# Editing a nanobody against bacterial ribosomal protein uL18

The target was the bacterial large ribosomal subunit protein uL18: MKTKKEMIKKRKARIRARLTGTSARPRLAVYRSNTMLLAQIIDDERGETIVSQRSTEGKNTVAAQKLGVRIAKAAKEKRISHVVFDRGGNRYHGVIKVLADAAREGGLQF

The starting binder was a nanobody, numbered sequentially along its chain: QVQLQESGGGLVQPGGSLRLSCAASGSIISSYTMGWYRQAPGKQRELVAAILTNGRTDYADSVKGRFTISRDNAKNTVYLQMNSLKPEDTAVYYCTAGDDYSEKSYWGQGTQVTVSS

This is the structural model for those sequences.
């Protein structure tokens, strides 16, 4: 019978894995602040941010389109084509959808 | 280099309509994310409507259902149809063209829209 400590550790790892990317399929994380958008590609297995791109002119649809194109280009330069999308609690519509669609059109698969 | 010229602004009564035009030269607009921004006195410039390179459109919540962005690639022109105009829509309206692969955006000189009794 597994100890209570071992069961808690296993549950924490399972929960983290649902939101965690791997080195082969890193996590595309999107954050929305009051003033800007941030997109990052994160290798959760190594604890490393591989790519980080920030919007330069606000957080509207135009900014999201540009950011999606830029994150996809940066990912390609790092030879990353497959990601797990983490919308960070944002709804999948509006600027988040525009960012995601632009990233897909730029070659990222998720 | 893209040059943008807005037209169609003016004075209109509440509830009226205007159509803004943005004629582009120097490049083909289908290669750009096109947008309409507005700036009222004392306020920050805000995106009103956008038409993306793939043809999808988006609008500010304050104008949804009243404003329509469209483009005519043959005329290299973007339009903003503005219906049910309110005094709150009073602003200078700017056409923009954004290259998705660069930080650079091109701006027109703006056209005044005034909604008043």
């Amino acid at each position: 019978m597994k100890t209570k400590k071992e069961m808690i550790k296993k549950r924490k790892a399972r929960i983290r894995a649902r939101l965690t990317g791997t080195s082969a399929r890193p996590r595309l994380a999107v954050y929305r602040s009051n003033t800007m958008l941030l997109a990052q590609i994160i290798d959760d297995e190594r604890g490393e941010t591989i790519v980080s791109q920030r919007s330069t002119e606000g957080k509207n649809t135009v900014a999201a389109q540009k950011l999606g194109v830029r994150i996809a280009k940066a990912a390609k330069e790092k030879r990353i084509s497959h990601v797990v999308f983490d919308r960070g609690g944002n709804r999948y519509h509006g600027v988040i959808k525009v960012l995601a669609d632009a990233a897909r059109e730029g070659g990222l698969q998720f | 280099q893209v040059q943008l010229q807005e037209s169609g602004g003016g004075l209109v009564q509440p509830g009226g309509s205007l159509r803004l035009s943005c004629a582009a030269s120097g490049s083909i607009i289908s290669s750009y994310t096109m947008g309409w921004y507005r700036q009222a006195p004392g306020k920050q410039r805000e995106l009103v409507a956008a038409i993306l390179t793939n043809g999808r459109t988006d609008y500010a919540d304050s104008v949804k259902g009243r404003f329509t962005i469209s483009r005519d690639n043959a005329k290299n022109t973007v339009y903003l149809q503005m219906n049910s105009l309110k005094p709150e829509d009073t602003a200078v309206y700017y056409c923009t063209a954004g290259d998705d692969y660069s930080e650079k955006s091109y701006w027109g000189q703006g056209t005044q829209v005034t909604v008043s009794s």

All structures and changes in binding described here were computed, and none was checked by experiment.

## Variant 1: p.Ile28Thr/p.Ser31Arg/p.Glu103Asp

The edits p.Ile28Thr/p.Ser31Arg/p.Glu103Asp raised predicted affinity, and this variant became the parent, the design on which further edits were made. The starting nanobody had no reliable placement on the target. In the variant, Asp103 of CDR3 rested against target Thr56, while Thr28 and Arg31 of CDR1 made no lasting contact. Aspartate keeps glutamate's charge on a shorter side chain, which may have fitted better, although the gain could not be assigned to one edit.

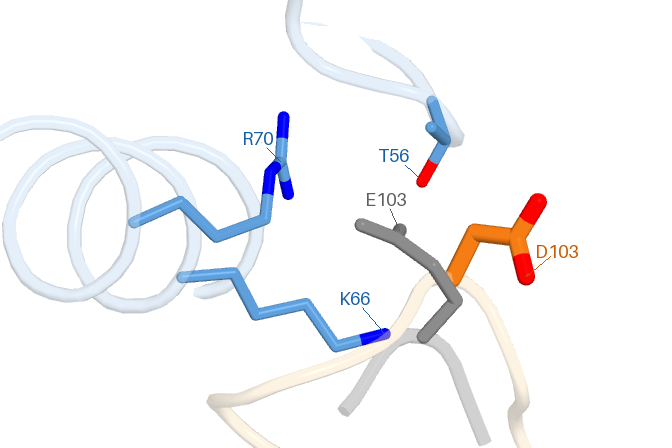
The p.Glu103Asp edit is shown with the old side chain in gray, the new one in orange, and target Thr56, Lys66 and Arg70 in blue. Only one of the repeated predictions is pictured each time, with dashes for its possible hydrogen bonds; the text goes by what most predictions agree on, which may be fewer bonds.

## Variant 2: p.Leu52Ser/p.Asp58Phe/p.Asp100Thr

With p.Leu52Ser/p.Asp58Phe/p.Asp100Thr, the modelled interaction became much weaker, and the parent was kept. In the parent's CDR2, Leu52 lay against target Gln65 and Asp58 hydrogen-bonded to target Thr61. Asp100 in CDR3 hydrogen-bonded to target Gln65 and touched target Val69. The variant gave up a nonpolar side chain and both carboxylates, any of which might explain why it could no longer be placed reliably.

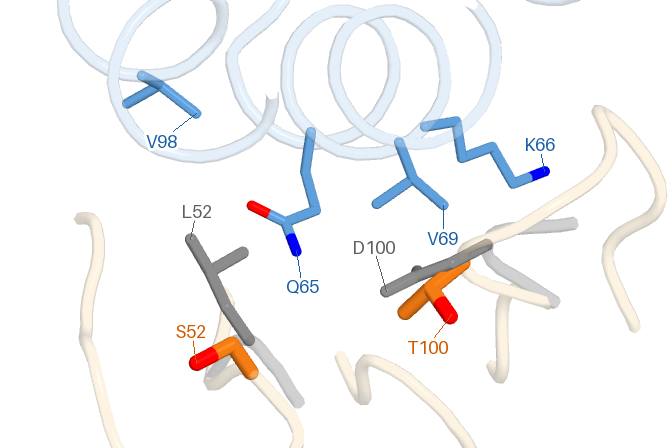
The p.Asp100Thr/p.Leu52Ser edits are overlaid on the parent's pose near target Gln65, Lys66, Val69 and Val98.

## Variant 3: p.Thr53Asn/p.Asn54Gln/p.Arg56Pro

The CDR2 variant p.Thr53Asn/p.Asn54Gln/p.Arg56Pro underperformed in silico and was discarded. Binder Thr53 had only grazed target Gln65, but Asn54 had hydrogen-bonded to target Glu105, and Arg56 had formed salt bridges with target Asp101 and Glu105. Proline offers no charge to this acidic pair and also restricts the backbone. That was a plausible cause of the variant's uncertain placement, though the other edits may have contributed.

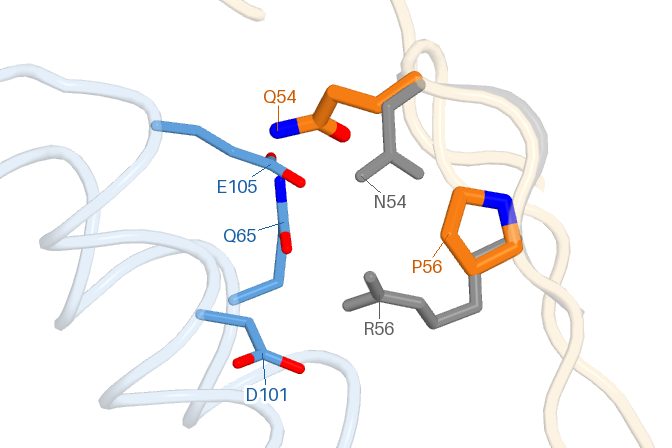
The p.Arg56Pro/p.Asn54Gln edits are overlaid on the parent's pose near target Gln65, Asp101 and Glu105.

## Variant 4: p.Asp58His

Predicted affinity fell sharply with p.Asp58His alone, so the parent stayed. Binder Asp58 had nestled against target Thr61 and hydrogen-bonded to it, whereas the histidine variant found no dependable binding mode. Histidine can also form hydrogen bonds, but it is bulkier and lacks the negative charge. The result suggested that this site favored a compact carboxylate.

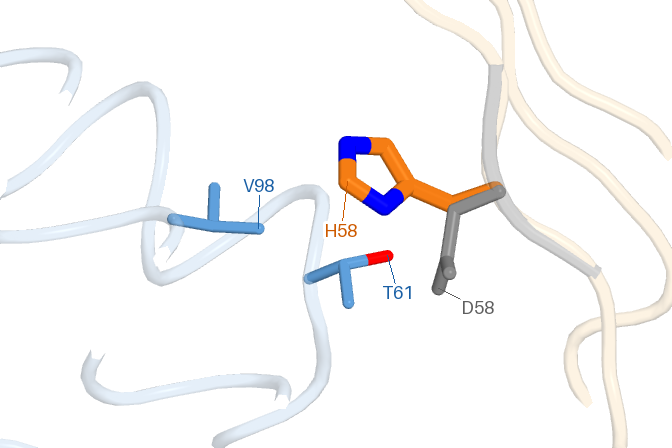
The p.Asp58His edit is overlaid on the parent's pose near target Thr61 and Val98.

## Variant 5: p.Asp99Glu/p.Ser105Thr

The CDR3 edits p.Asp99Glu/p.Ser105Thr left predicted affinity essentially unchanged and were not adopted. Binder Glu99, like the aspartate before it, only brushed target Lys66. Ser105 had hydrogen-bonded to target Glu57 and Lys66, and Thr105 kept just the bond to Lys66. Elsewhere, binder Asp103 gained a salt bridge with target Arg70. The loss and gain may have offset each other.

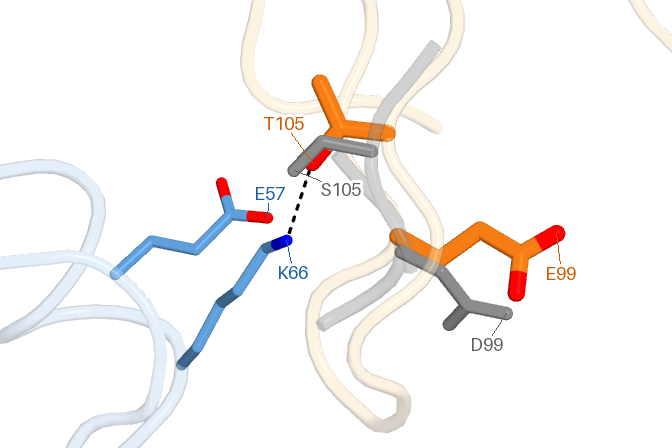
The p.Ser105Thr/p.Asp99Glu edits are shown with target Glu57 and Lys66.

## Variant 6: p.Arg56Asn/p.Asp99Glu/p.Asp103Trp

The combination p.Arg56Asn/p.Asp99Glu/p.Asp103Trp was far inferior by the score and was dropped. Its position on the target was unresolved. Binder Asn56 could not replace arginine's salt bridges to target Asp101 and Glu105, and Trp103 put a large ring where a small acid had met target Thr56. These two edits were likelier causes than Glu99, which had been tolerated in variant 5.

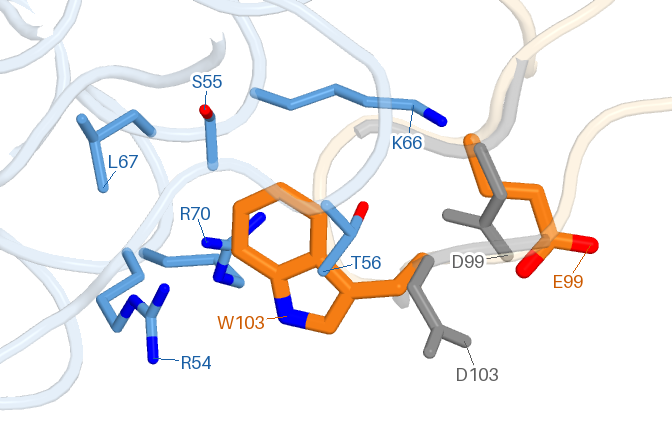
The p.Asp103Trp/p.Asp99Glu edits are overlaid on the parent's pose near target Arg54, Ser55, Thr56, Lys66, Leu67 and Arg70.

## Variant 7: p.Leu52Tyr

The single edit p.Leu52Tyr weakened the modelled interaction and was not retained. Binder Leu52 had leaned on target Gln65, but no trustworthy arrangement emerged with tyrosine. The edit introduced both an aromatic ring and a polar hydroxyl, and this variant alone could not show which feature was responsible.

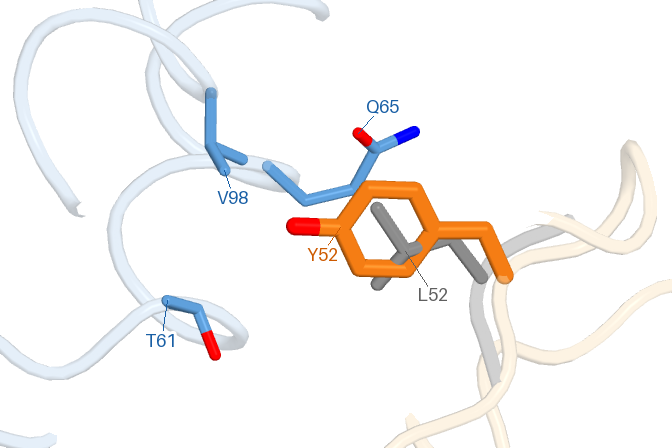
The p.Leu52Tyr edit is overlaid on the parent's pose near target Thr61, Gln65 and Val98.

## Variant 8: p.Ser105His

The p.Ser105His variant was inferior by the score, leaving the parent in place. The hydrogen bonds from binder Ser105 to target Glu57 and Lys66 gave way to an ill-defined complex. Since threonine had been tolerated here in variant 5, a small hydroxyl side chain probably suited the site better than an imidazole ring.

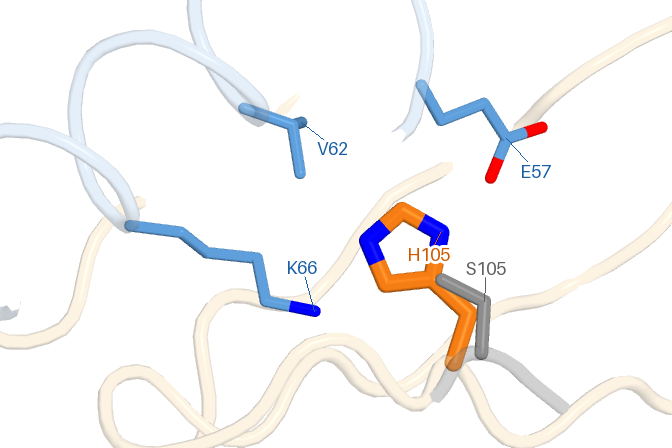
The p.Ser105His edit is shown with target Glu57, Val62 and Lys66.

## Variant 9: p.Arg56Leu/p.Asp58Gln

Predicted affinity dropped steeply with p.Arg56Leu/p.Asp58Gln, and the variant was set aside. It had no settled orientation on the target. Binder Leu56 could not pair with the charges of target Asp101 and Glu105, while Gln58 was longer than the aspartate that had bonded to target Thr61, and uncharged. Either edit might have sufficed to disrupt the CDR2 contacts.

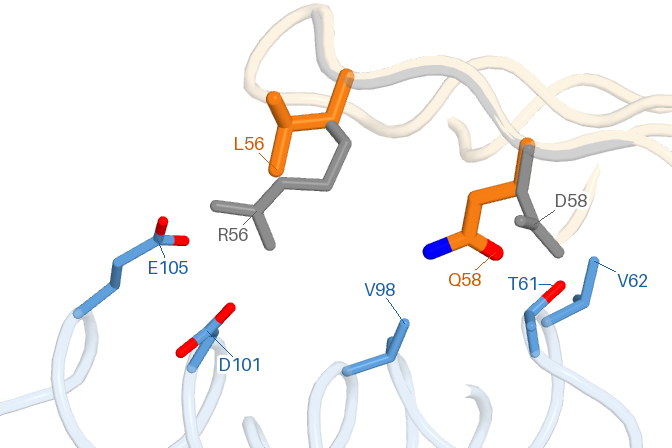
The p.Asp58Gln/p.Arg56Leu edits are overlaid on the parent's pose near target Thr61, Val62, Val98, Asp101 and Glu105.

## Variant 10: p.Asp100Asn/p.Asp103Gly/p.Lys104Asn

The variant p.Asp100Asn/p.Asp103Gly/p.Lys104Asn underperformed badly in silico and was rejected. In the parent, Asp100 had contacted target Gln65 and Val69, Asp103 had met target Thr56, and Lys104 had only skimmed target Lys66. The variant could not be positioned with certainty. Removing two acids from a loop facing target Lys66 and Arg70 may have cost electrostatic attraction, and glycine may have loosened the loop.

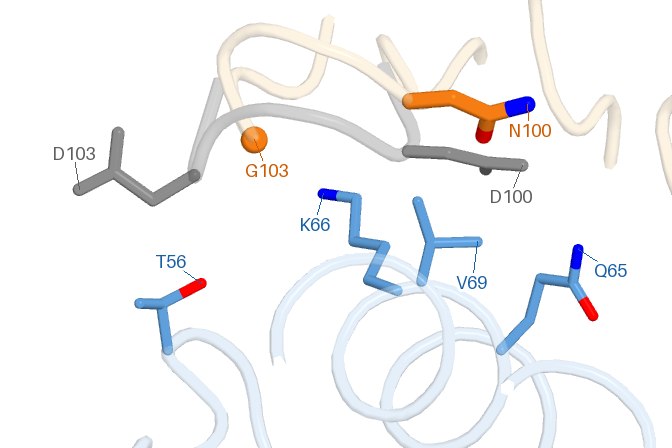
The p.Asp100Asn/p.Asp103Gly edits are overlaid on the parent's pose near target Thr56, Gln65, Lys66 and Val69.

## Variant 11: p.Asp100Tyr/p.Tyr101Leu

The modelled interaction was far weaker with p.Asp100Tyr/p.Tyr101Leu, so neither edit was kept. Binder Asp100 had hydrogen-bonded to target Gln65, and Tyr101 had lain across target Val69 and Lys73. A flat ring can cover both a valine and the hydrocarbon stem of a lysine. Leucine offered less surface, and Tyr100 replaced a small acid with a bulky group, so either could have caused the loss of a defined complex.

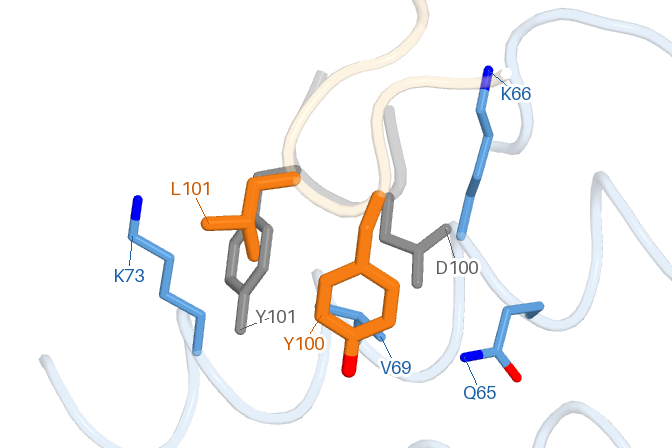
The p.Asp100Tyr/p.Tyr101Leu edits are overlaid on the parent's pose near target Gln65, Lys66, Val69 and Lys73.

## Variant 12: p.Leu52Gly/p.Asn54His/p.Ser102Val

With p.Leu52Gly/p.Asn54His/p.Ser102Val, predicted affinity fell a long way, and the parent was retained. No reliable placement remained. Binder Gly52 had no side chain to set against target Gln65, and His54 put a ring where asparagine had bonded to target Glu105. Ser102 had made only marginal contact with target Lys66, although a branched valine could have altered the shape of CDR3. These effects could not be separated.

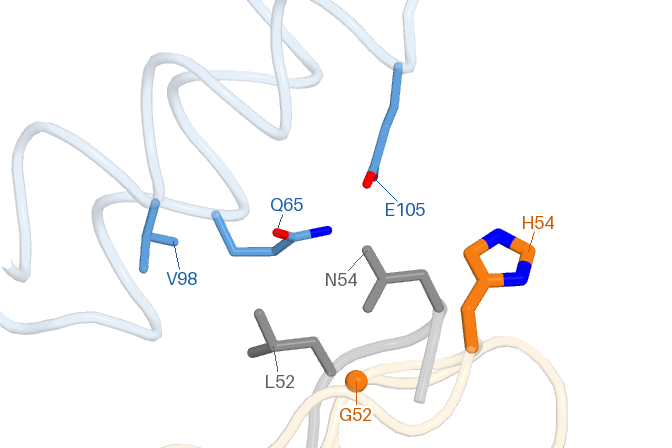
The p.Leu52Gly/p.Asn54His edits are overlaid on the parent's pose near target Gln65, Val98 and Glu105.

## Variant 13: p.Arg56Met/p.Ser102Leu

The pair p.Arg56Met/p.Ser102Leu proved greatly inferior by the score and was abandoned. Methionine is long and flexible like binder Arg56, but cannot form its salt bridges with target Asp101 and Glu105. The missing charge may explain why the variant's placement became uncertain. However, Leu102 also added bulk where serine had lightly touched target Lys66.

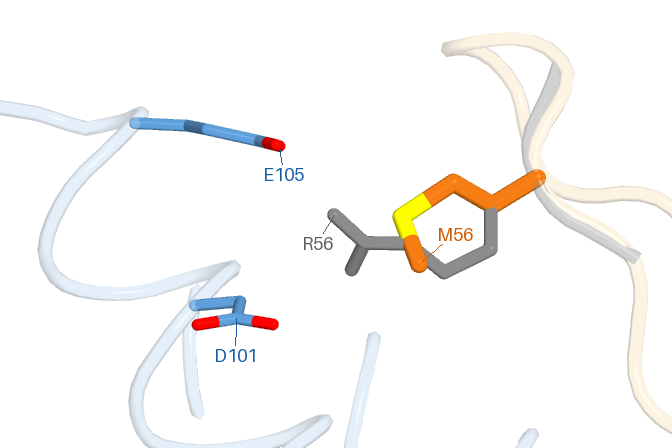
The p.Arg56Met edit is overlaid on the parent's pose near target Asp101 and Glu105.

## Variant 14: p.Leu52Phe

The single edit p.Leu52Phe made the modelled interaction much stronger, and this variant became the parent. Whereas binder Leu52 had reached only target Gln65, Phe52 lay against target Thr61, Gln65 and Val98. Binder Asp100 also gained close contact with target Gln65. The ring apparently filled space that leucine had left open. Because tyrosine had lowered predicted affinity, its hydroxyl was the likely problem in variant 7, perhaps through crowding or burial without a partner.

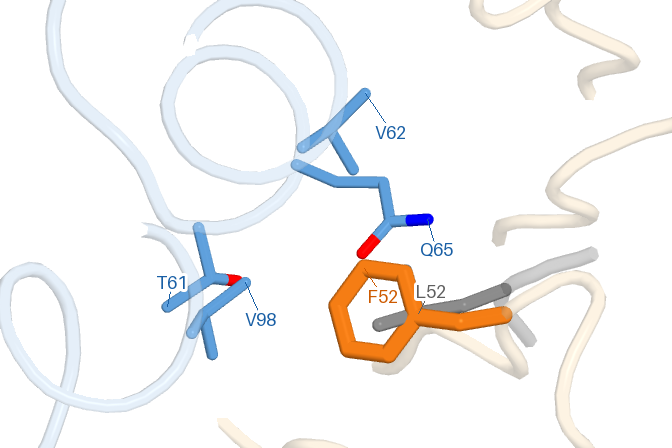
The p.Leu52Phe edit is shown with target Thr61, Val62, Gln65 and Val98.

## Variant 15: p.Phe52His/p.Arg56Lys

The p.Phe52His/p.Arg56Lys variant heavily underperformed its parent in silico and was not carried forward. It lacked a well-defined binding mode. Binder His52 offered a smaller, more polar ring to target Thr61, Gln65 and Val98. Arg56 had bridged target Asp101 and Glu105 despite the like charge of nearby target Lys97. Lysine kept the positive charge but lacked the broad guanidinium group that can engage both acids. Either edit could have been responsible.

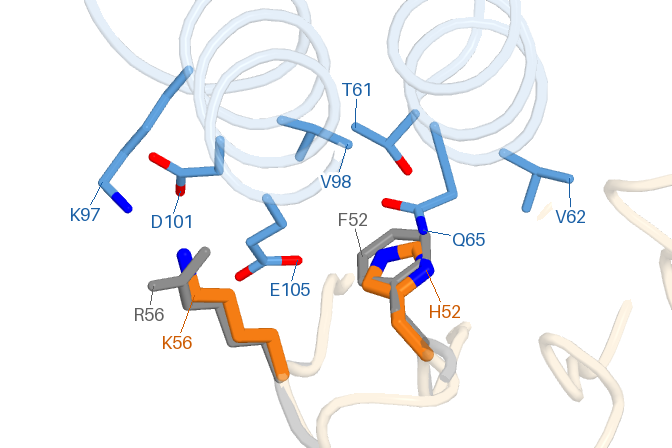
The p.Phe52His/p.Arg56Lys edits are overlaid on the parent's pose near target Thr61, Val62, Gln65, Lys97, Val98, Asp101 and Glu105.

## Variant 16: p.Asn54Ser/p.Gly98Asp

Predicted affinity rose with p.Asn54Ser/p.Gly98Asp, and both edits were kept. Binder Ser54 preserved the hydrogen bond to target Glu105, with less packing than asparagine. In CDR3, Gly98 had scarcely reached target Lys66, whereas Asp98 formed a salt bridge with it and pressed against both it and target Val62.

Binder Arg56 also gained a hydrogen bond to target Gln65, and Asp100 and Ser102 gained backbone hydrogen bonds with target Arg70. Binder Ser105 lost its bond to target Lys66. The new charge pair was a plausible source of the improvement, but neither edit was tested alone.

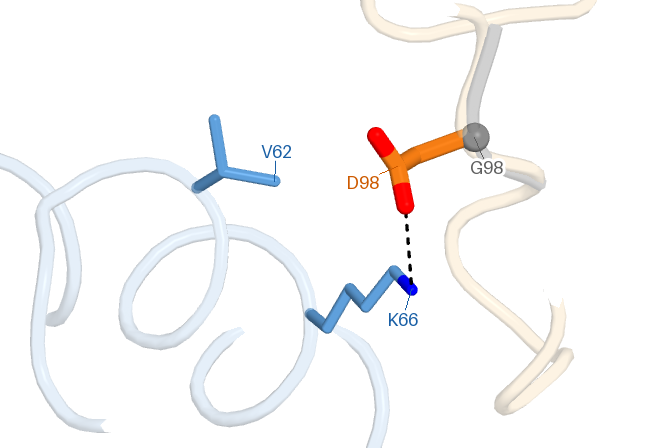
The p.Gly98Asp edit is shown with target Val62 and Lys66.

## The final design

Variant 16 was the best design overall, far superior to the start by the score and with a confidently predicted interface. It carried p.Ile28Thr/p.Ser31Arg/p.Leu52Phe/p.Asn54Ser/p.Gly98Asp/p.Glu103Asp.

Its sequence was: QVQLQESGGGLVQPGGSLRLSCAASGSTISRYTMGWYRQAPGKQRELVAAIFTSGRTDYADSVKGRFTISRDNAKNTVYLQMNSLKPEDTAVYYCTADDDYSDKSYWGQGTQVTVSS

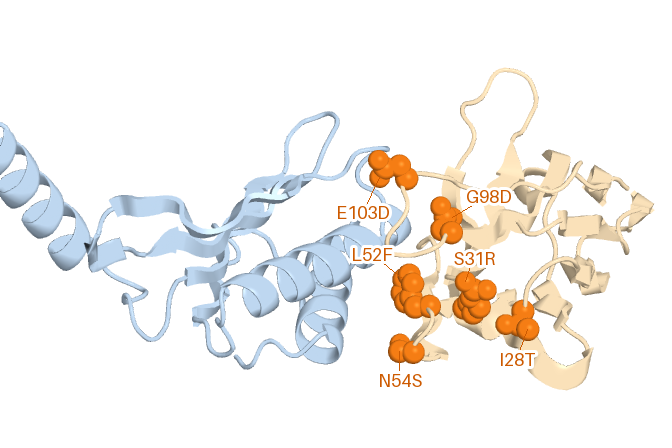
The final complex is shown with the target in pale blue, the binder in pale orange, and side chains that differ from the start as orange spheres.

## What the predictions favored against uL18

In CDR2, the predictions favored a nonpolar aromatic ring at position 52, against target Thr61, Gln65 and Val98, and aspartate at 58, bonded to target Thr61. These preferences had the firmest support, because single edits tested them. Arginine at 56 and a small hydrogen-bond donor at 54 complemented target Asp101 and Glu105.

In CDR3, the predictions favored acids facing the target's basic helical surface. Binder Asp98 paired with target Lys66, Asp103 paired with target Arg70, and Asp100 bonded to target Gln65. Binder Tyr101 covered target Val69 and Lys73, while Ser102 made backbone hydrogen bonds with target Lys66 and Arg70. Binder Thr33, Tyr37 and Leu47, never edited, completed the interface around target Asn60 and Val62.

The predictions argued against tyrosine at binder position 52 and histidine at 58 or 105. They also disfavored every variant that replaced Arg56 or Asp100, shrank residue 52, enlarged residue 54 or 102, or removed the acid at 103, although those edits always came with others.